The target, a peptidyl-prolyl cis-trans isomerase: MTAQNGSTVKVHYTGTLKEDGSQFDSSEGREPLEFKLGEGMVIAGFEKAVIGKSAGDTVTVEIPPEEGYGSPSEELVFQVRREQLPPTVELEEGIMLEIRTEDGQPAYVRVTEFDEELVTLDGNHPLSGQTLVFDIEIVEVA

The starting design, an antibody Fv: VH: QVQLQESGPGLVKPSQTLSLTCSFSGFSSSNSSPAIGWIRQPSGKGLEWLAHIYSYPAKLYNPSLKSRLTISKDTSKNQVSLKITSVTAADTAVYFCAHLRVLVKVFDYWGQGTLVTVSS VL: DIQMTQSTSSLSASVGDRVTITCRASQSISKYLNWYQQKPGKAVKLLIYYASTLQSGVPSRFSGSGSGTDYTLTISSLQQEDFATYFCQQNYSYPWTFGQGTKLEIK

This is the structural model for those sequences.
Amino acid sequence: MTAQNGSTVKVHYTGTLKEDGSQFDSSEGREPLEFKLGEGMVIAGFEKAVIGKSAGDTVTVEIPPEEGYGSPSEELVFQVRREQLPPTVELEEGIMLEIRTEDGQPAYVRVTEFDEELVTLDGNHPLSGQTLVFDIEIVEVA
Amino acid sequence: QVQLQESGPGLVKPSQTLSLTCSFSGFSSSNSSPAIGWIRQPSGKGLEWLAHIYSYPAKLYNPSLKSRLTISKDTSKNQVSLKITSVTAADTAVYFCAHLRVLVKVFDYWGQGTLVTVSS
Amino acid sequence: DIQMTQSTSSLSASVGDRVTITCRASQSISKYLNWYQQKPGKAVKLLIYYASTLQSGVPSRFSGSGSGTDYTLTISSLQQEDFATYFCQQNYSYPWTFGQGTKLEIK
């Protein structure tokens, strides 16, 4: 049985960043991940790599940003003055802050750079712009 | 077998800093820095997500605790730590650490929890 | 923040009964809804993720359904070991939030 849209699959996987080889997720040592293909449960490049595979198959795939966590948008990167943030917020690289958009909805941004005057905020996913490498083992196709 | 174990002080006085440690094992040798989150449960109450940290330089905190939280990792010790500053009685809870499966954003395995009481 | 509401805080049922627990989100969460089980003195256990996907090792009598704002957990034939509190949780947007829980008591 080969995996196609509508199939339920069980997989083991390990995901690394191509840039530096660092691992960001893995199913090793735990139960395989189950998901139904074609529902957007996982990133598009991961689904694409599993389609056409059968139980026992292994695949290594490079997933470009547009099929992963997205290409970064410079419109989502902006600077604010430190004084515009509450003085009680202790900044550190990688911290996510809640802000309000013009229509009052919450949005979460990551601090990427800061000094005493300026803070750079990034509304892109932390893995946006990254090429991902996944090693995938197909455990079951149903 | 994956194992997660919380440890903490048991009792903390108001205004002090609460420090918690999550020790993990049973992950692959190449996954020495799994994604770990912290969730707490006040007695007889529901669950509250506090923070999580990834293998890459990203951390998220629950804004309801306003900058009182610090999450960090020590890869050499297989530990993730959470600090909560300026505690009050409202911080009395069972604190859980849990593994975050990043691909589907789910806490797929939880520790047993550790009780912390804030009392003078 | 997205509020998760479990309208029933406690249910009583007998072994063999079909039980349904409901969860409502304050806005559409596009099936980014998980179910957890907590027994007294035990670690929290993931049951279901993405509204309907059963976590491996969870008995098939558990199932989940729903979309938009309304989600359900169903236990098709209640067993003695199912006495627990059940929480829904959304992972659609931060902060991730839980329902207040539904305690299932066995008659």

The site includes a hydrophobic cluster formed by target Y13, L33, V42, I43 and F46, which meets the antibody's CDR-H3 loop. The same loop touches target D25 and R30, while CDR-H2 reaches target F24, P126, L127 and the stretch from E92 to M96. The light chain lies against target E31, L33, E34, M41 and Y108. Residues are numbered sequentially along each chain, not by an antibody convention. Every structure and binding effect described here is computed, not measured. Each trial is compared with the reference, the best design up to that point.

Trial 1 sets heavy-chain R101->L against the starting design: predicted binding is stronger. The arginine rests on target Y13 and L33 and hydrogen-bonds to the backbone of target E31, but it also holds a positive charge close to target R30. Leucine gives up those contacts and lies against R30 itself. Heavy-chain Y109 replaces heavy-chain H99 alongside R30, and heavy-chain V2 gains a backbone hydrogen bond with target G29. Relief of charge repulsion probably outweighs the lost contacts. The swap is carried forward.

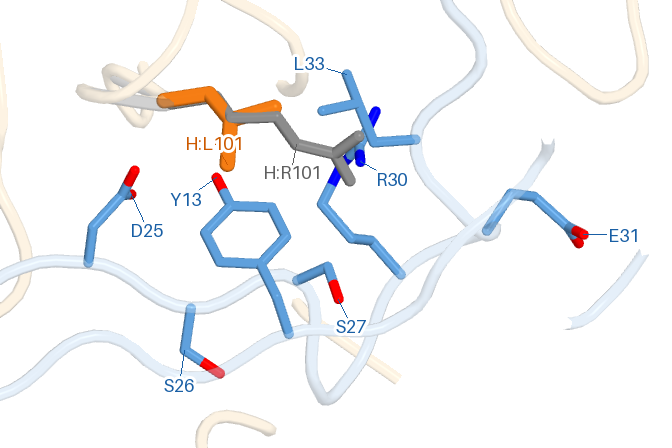
Heavy-chain R101->L near target Y13, R30, E31 and L33, with the old side chain in gray, the new one in orange and target residues in blue. Dashes in these pictures mark polar contacts in a single prediction; the text follows the consensus of the predictions, so the two can differ.

In trial 2 the swap is light-chain Y94->V, and the prediction is greatly weakened binding. The tyrosine lies against target Y108, and its backbone hydrogen-bonds to that residue. Valine keeps neither interaction and only grazes target M96. Elsewhere, heavy-chain A58 leaves target P126. A short, branched side chain seems unable to span the gap that the ring fills. The reference stands.

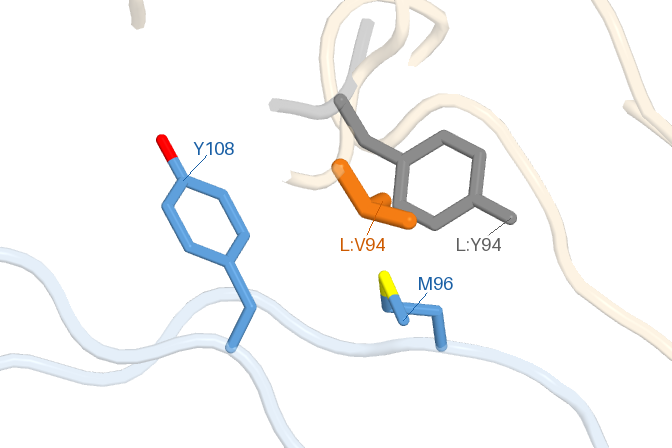
Light-chain Y94->V beside target M96 and Y108.

Trial 3 looks at heavy-chain Y56->F, which impairs modelled binding. Both rings touch target F24, P126 and L127, so the local contacts do not explain the result. Farther away, heavy-chain P63 gains packing, but hydrogen bonds disappear between heavy-chain Y61 and target E92 and between light-chain S56 and the backbone of target P32. A small shift in the antibody's seating may be responsible. Tyrosine stays.

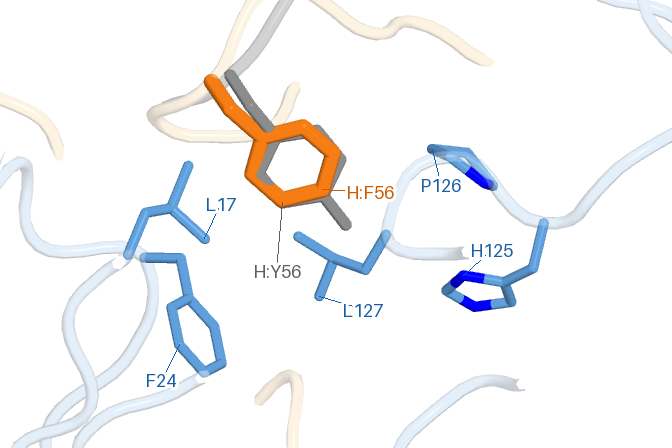
Heavy-chain Y56->F among target L17, F24, H125, P126 and L127.

In trial 4, the heavy-chain L103->W form is predicted to perform far worse than the reference. Leucine sits against target Y13, V42 and F46, with a hydrogen bond from its backbone to target D25. Tryptophan also reaches target L33, I43 and F134, and hydrogen-bonds to Y13 and D25. However, heavy-chain Y56 loses target F24, and heavy-chain A58 loses target P126. The bulky ring may win its extra contacts by displacing CDR-H2, and the swap is dropped.

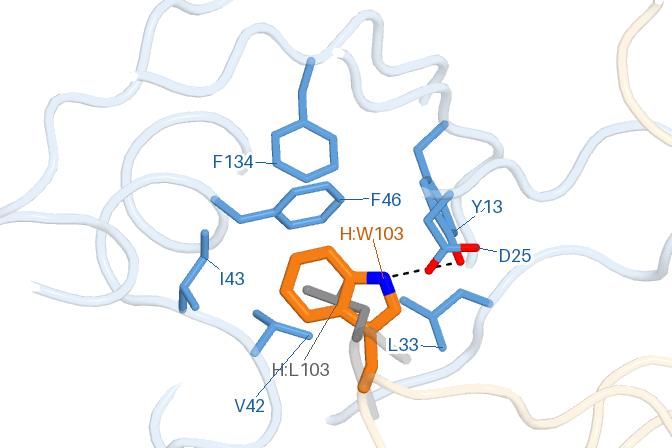
Heavy-chain L103->W with target Y13, D25, L33, V42, I43, F46 and F134.

In trial 5, the light-chain S56->L variant's computed grip is looser than before. Serine touches target E31 and hydrogen-bonds to the backbone of target P32. Leucine spreads over target K10, E31 and P32 but has no hydroxyl to make that bond. Light-chain Y94 also loses its hydrogen bond to target Y108. Nonpolar contact appears to be poor compensation on this charged patch, and serine is kept.

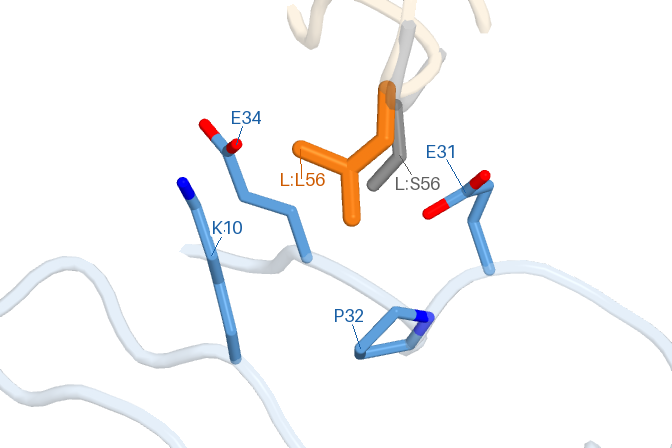
Light-chain S56->L near target K10, E31, P32 and E34.

Trial 6 sets heavy-chain S28->G against the reference: predicted binding is about equivalent. In the reference, serine only brushes target Q23 and E28, and glycine retains a faint contact with E28. There seems to be little here to lose. The reference is unchanged.

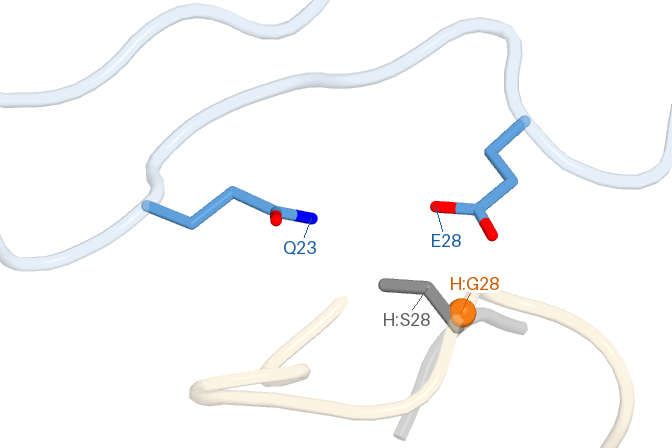
Heavy-chain S28->G beside target Q23 and E28.

In trial 7 the swaps are heavy-chain L60->F and Y109->L, and the prediction is improved binding. At position 60, phenylalanine rests on target M96 as leucine does. At position 109, leucine keeps the tyrosine's contact with target R30 but gives up its hydrogen bond to the backbone of target E31. Heavy-chain H99 returns to R30, while heavy-chain V2 loses its bond to target G29. The fit around R30 may be better, although this trial alone cannot separate the two swaps. Both enter the reference.

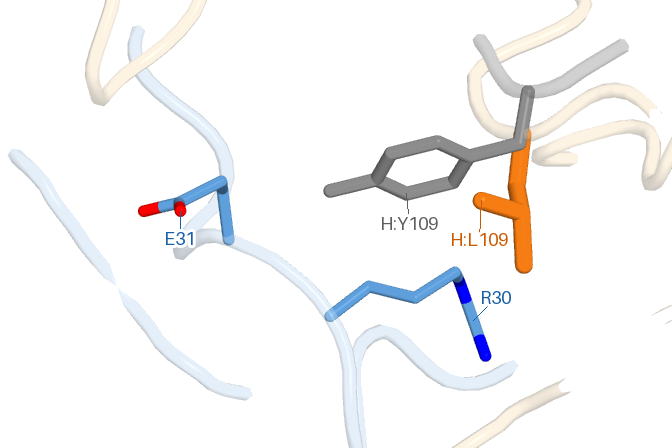
Heavy-chain Y109->L next to target R30 and E31.

Trial 8 looks at heavy-chain S28->T, which leaves modelled binding about where it is. Threonine, like serine, only skims target Q23 and E28. Together with the glycine result, this suggests a peripheral position that accepts various small residues. Serine stays.

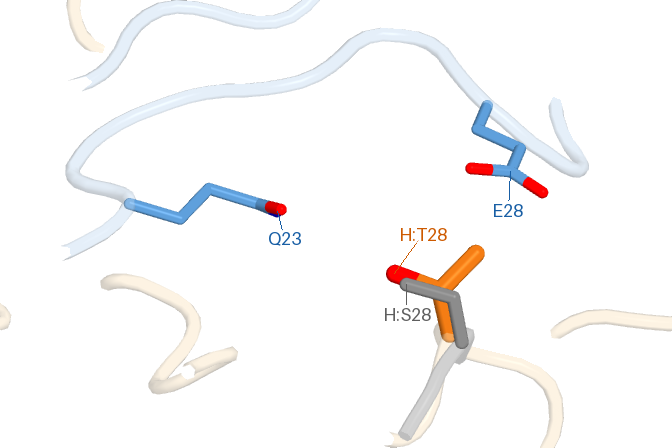
Heavy-chain S28->T beside target Q23 and E28.

In trial 9, the form with heavy-chain A58->G and K59->R is predicted to perform worse than the reference. Alanine touches target P126, whereas glycine finds no steady partner. Lysine lies along target E92 and forms a salt bridge with it, while its backbone hydrogen-bonds to the backbones of target G94 and M96. Arginine preserves only the salt bridge. Among other changes, heavy-chain Y56 loses target P126, and heavy-chain Y61 loses its bond to E92. Glycine's flexibility or arginine's larger head could unsettle the loop, but neither is tested alone. Both swaps are dropped.

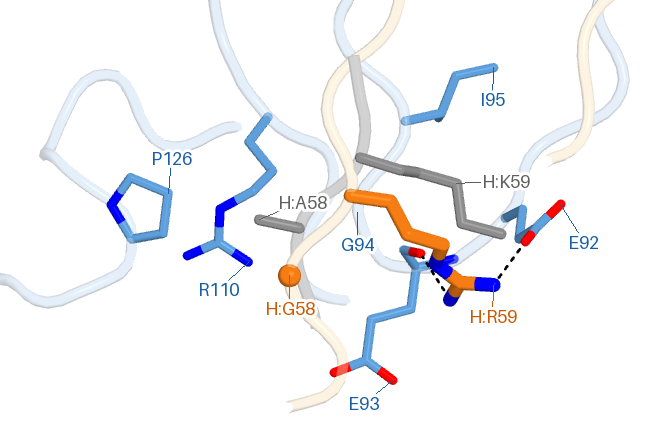
Heavy-chain A58->G and K59->R near target E92, G94, I95, R110 and P126.

In trial 10, the heavy-chain V102->N variant's computed grip is looser than the reference's. Both residues touch target D25 and hydrogen-bond to it through their backbone, but only valine also packs against target F24. A polar amide is probably a poorer neighbour for that aromatic ring than valine's methyl groups. Valine is kept.

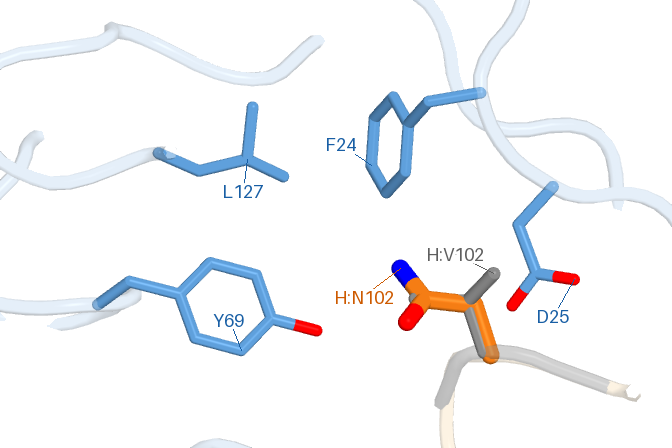
Heavy-chain V102->N among target F24, D25, Y69 and L127.

Trial 11 sets light-chain Q55->N against the reference: predicted binding is much the same. A glancing contact with target E31 gives way to one with target E34. Neither amide appears to contribute much, and glutamine remains.

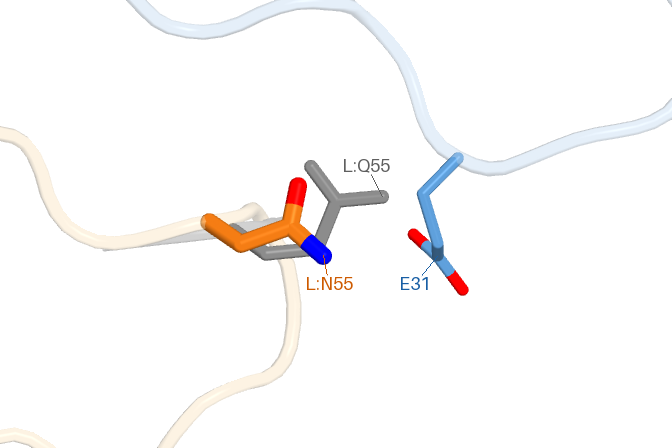
Light-chain Q55->N near target E31.

In trial 12 the swap is again light-chain S56->L, now on the updated reference, and the prediction is weakened binding. Leucine once more touches target K10, E31 and P32 at the expense of serine's hydrogen bond to the P32 backbone. This time nothing is lost elsewhere, which points to that local bond as the likely cost in both trials. The reference stands.

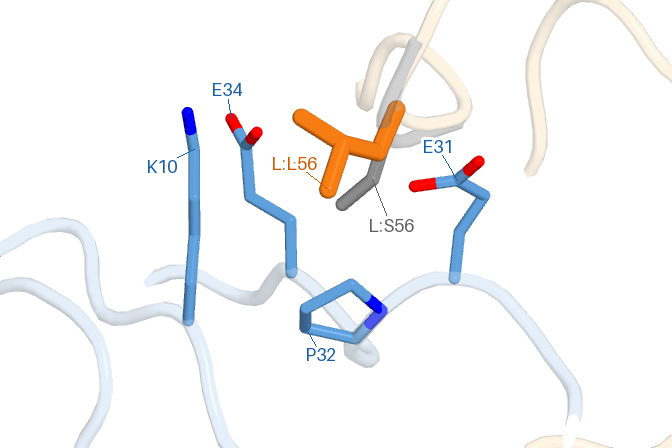
Light-chain S56->L with target K10, E31, P32 and E34.

Trial 13 looks at heavy-chain F60->L, which makes no clear difference to modelled binding. Either side chain lies against target M96. Because this swap undoes half of trial 7 without evident cost, heavy-chain Y109->L is the likely source of that earlier gain. The reference keeps phenylalanine.

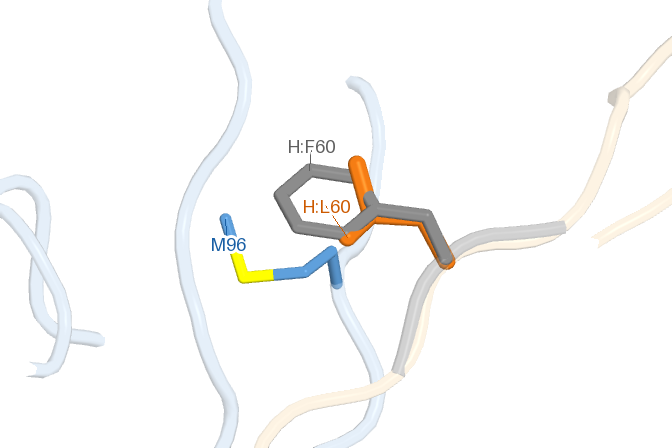
Heavy-chain F60->L beside target M96.

In trial 14, the heavy-chain F60->N form is predicted to perform better than the reference. Asparagine retains the contact with target M96 and adds a hydrogen bond to target R110. That arginine also gains packing from heavy-chain A58 and a hydrogen bond with the backbone of heavy-chain K59, while light-chain Y94 picks up M96. An amide oxygen can accept a hydrogen bond from arginine, as the side chains of leucine and phenylalanine cannot, which plausibly explains why those two behave alike and asparagine does better. The swap is carried forward.

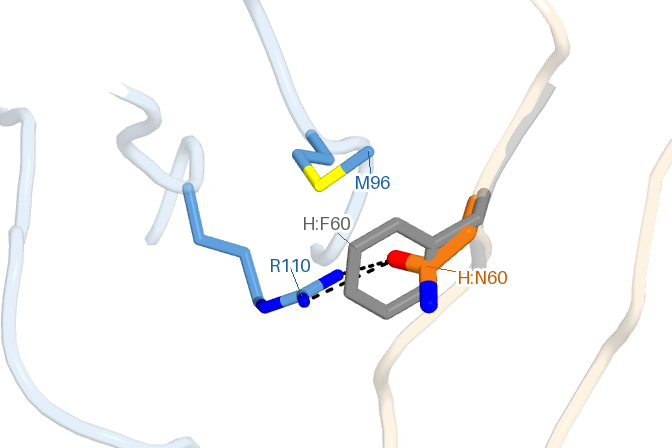
Heavy-chain F60->N with target M96 and R110.

The best design overall carries heavy-chain L60->N, R101->L and Y109->L, and its predicted binding is far better than that of the start: VH: QVQLQESGPGLVKPSQTLSLTCSFSGFSSSNSSPAIGWIRQPSGKGLEWLAHIYSYPAKNYNPSLKSRLTISKDTSKNQVSLKITSVTAADTAVYFCAHLLVLVKVFDLWGQGTLVTVSS VL: DIQMTQSTSSLSASVGDRVTITCRASQSISKYLNWYQQKPGKAVKLLIYYASTLQSGVPSRFSGSGSGTDYTLTISSLQQEDFATYFCQQNYSYPWTFGQGTKLEIK

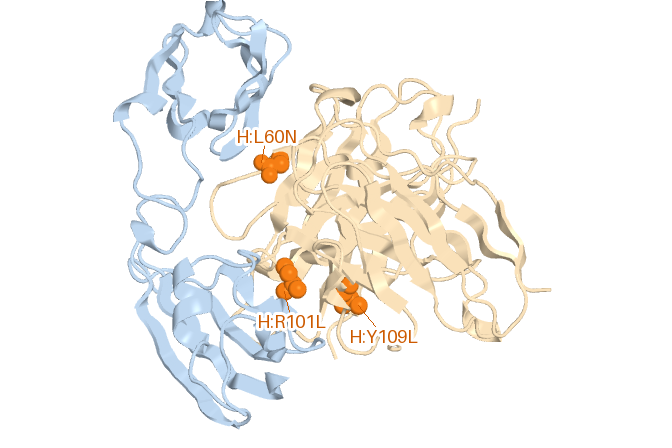
The whole final complex, with the target in pale blue, the antibody in pale orange and the side chains that differ from the start as orange spheres.

Against this target, the predictions favor moderately sized aliphatic side chains in CDR-H3. Heavy-chain L103 suits the hydrophobic cluster, V102 suits the surface by target F24 and D25, and leucines at heavy-chain 101 and probably 109 suit the surroundings of target R30, which forms a salt bridge with heavy-chain D108. In CDR-H2 they favor heavy-chain Y56, the A58 and K59 pair with its backbone bonds to target G94 and M96, and an asparagine at 60 to partner target R110. They also favor the aromatic light-chain Y94 against target Y108, and the small, hydrogen-bonding light-chain S56 by target P32. Heavy-chain 28 and light-chain 55 tolerate the modest changes tried.

The predictions disfavor a positive charge next to target R30, tryptophan's bulk at heavy-chain 103, a polar amide at heavy-chain 102, valine in place of the ring at light-chain 94, and swaps that remove the hydroxyl at position 56 of either chain. At this site, matching a side chain's size and polarity to its surroundings appears to matter more than touching more of the target.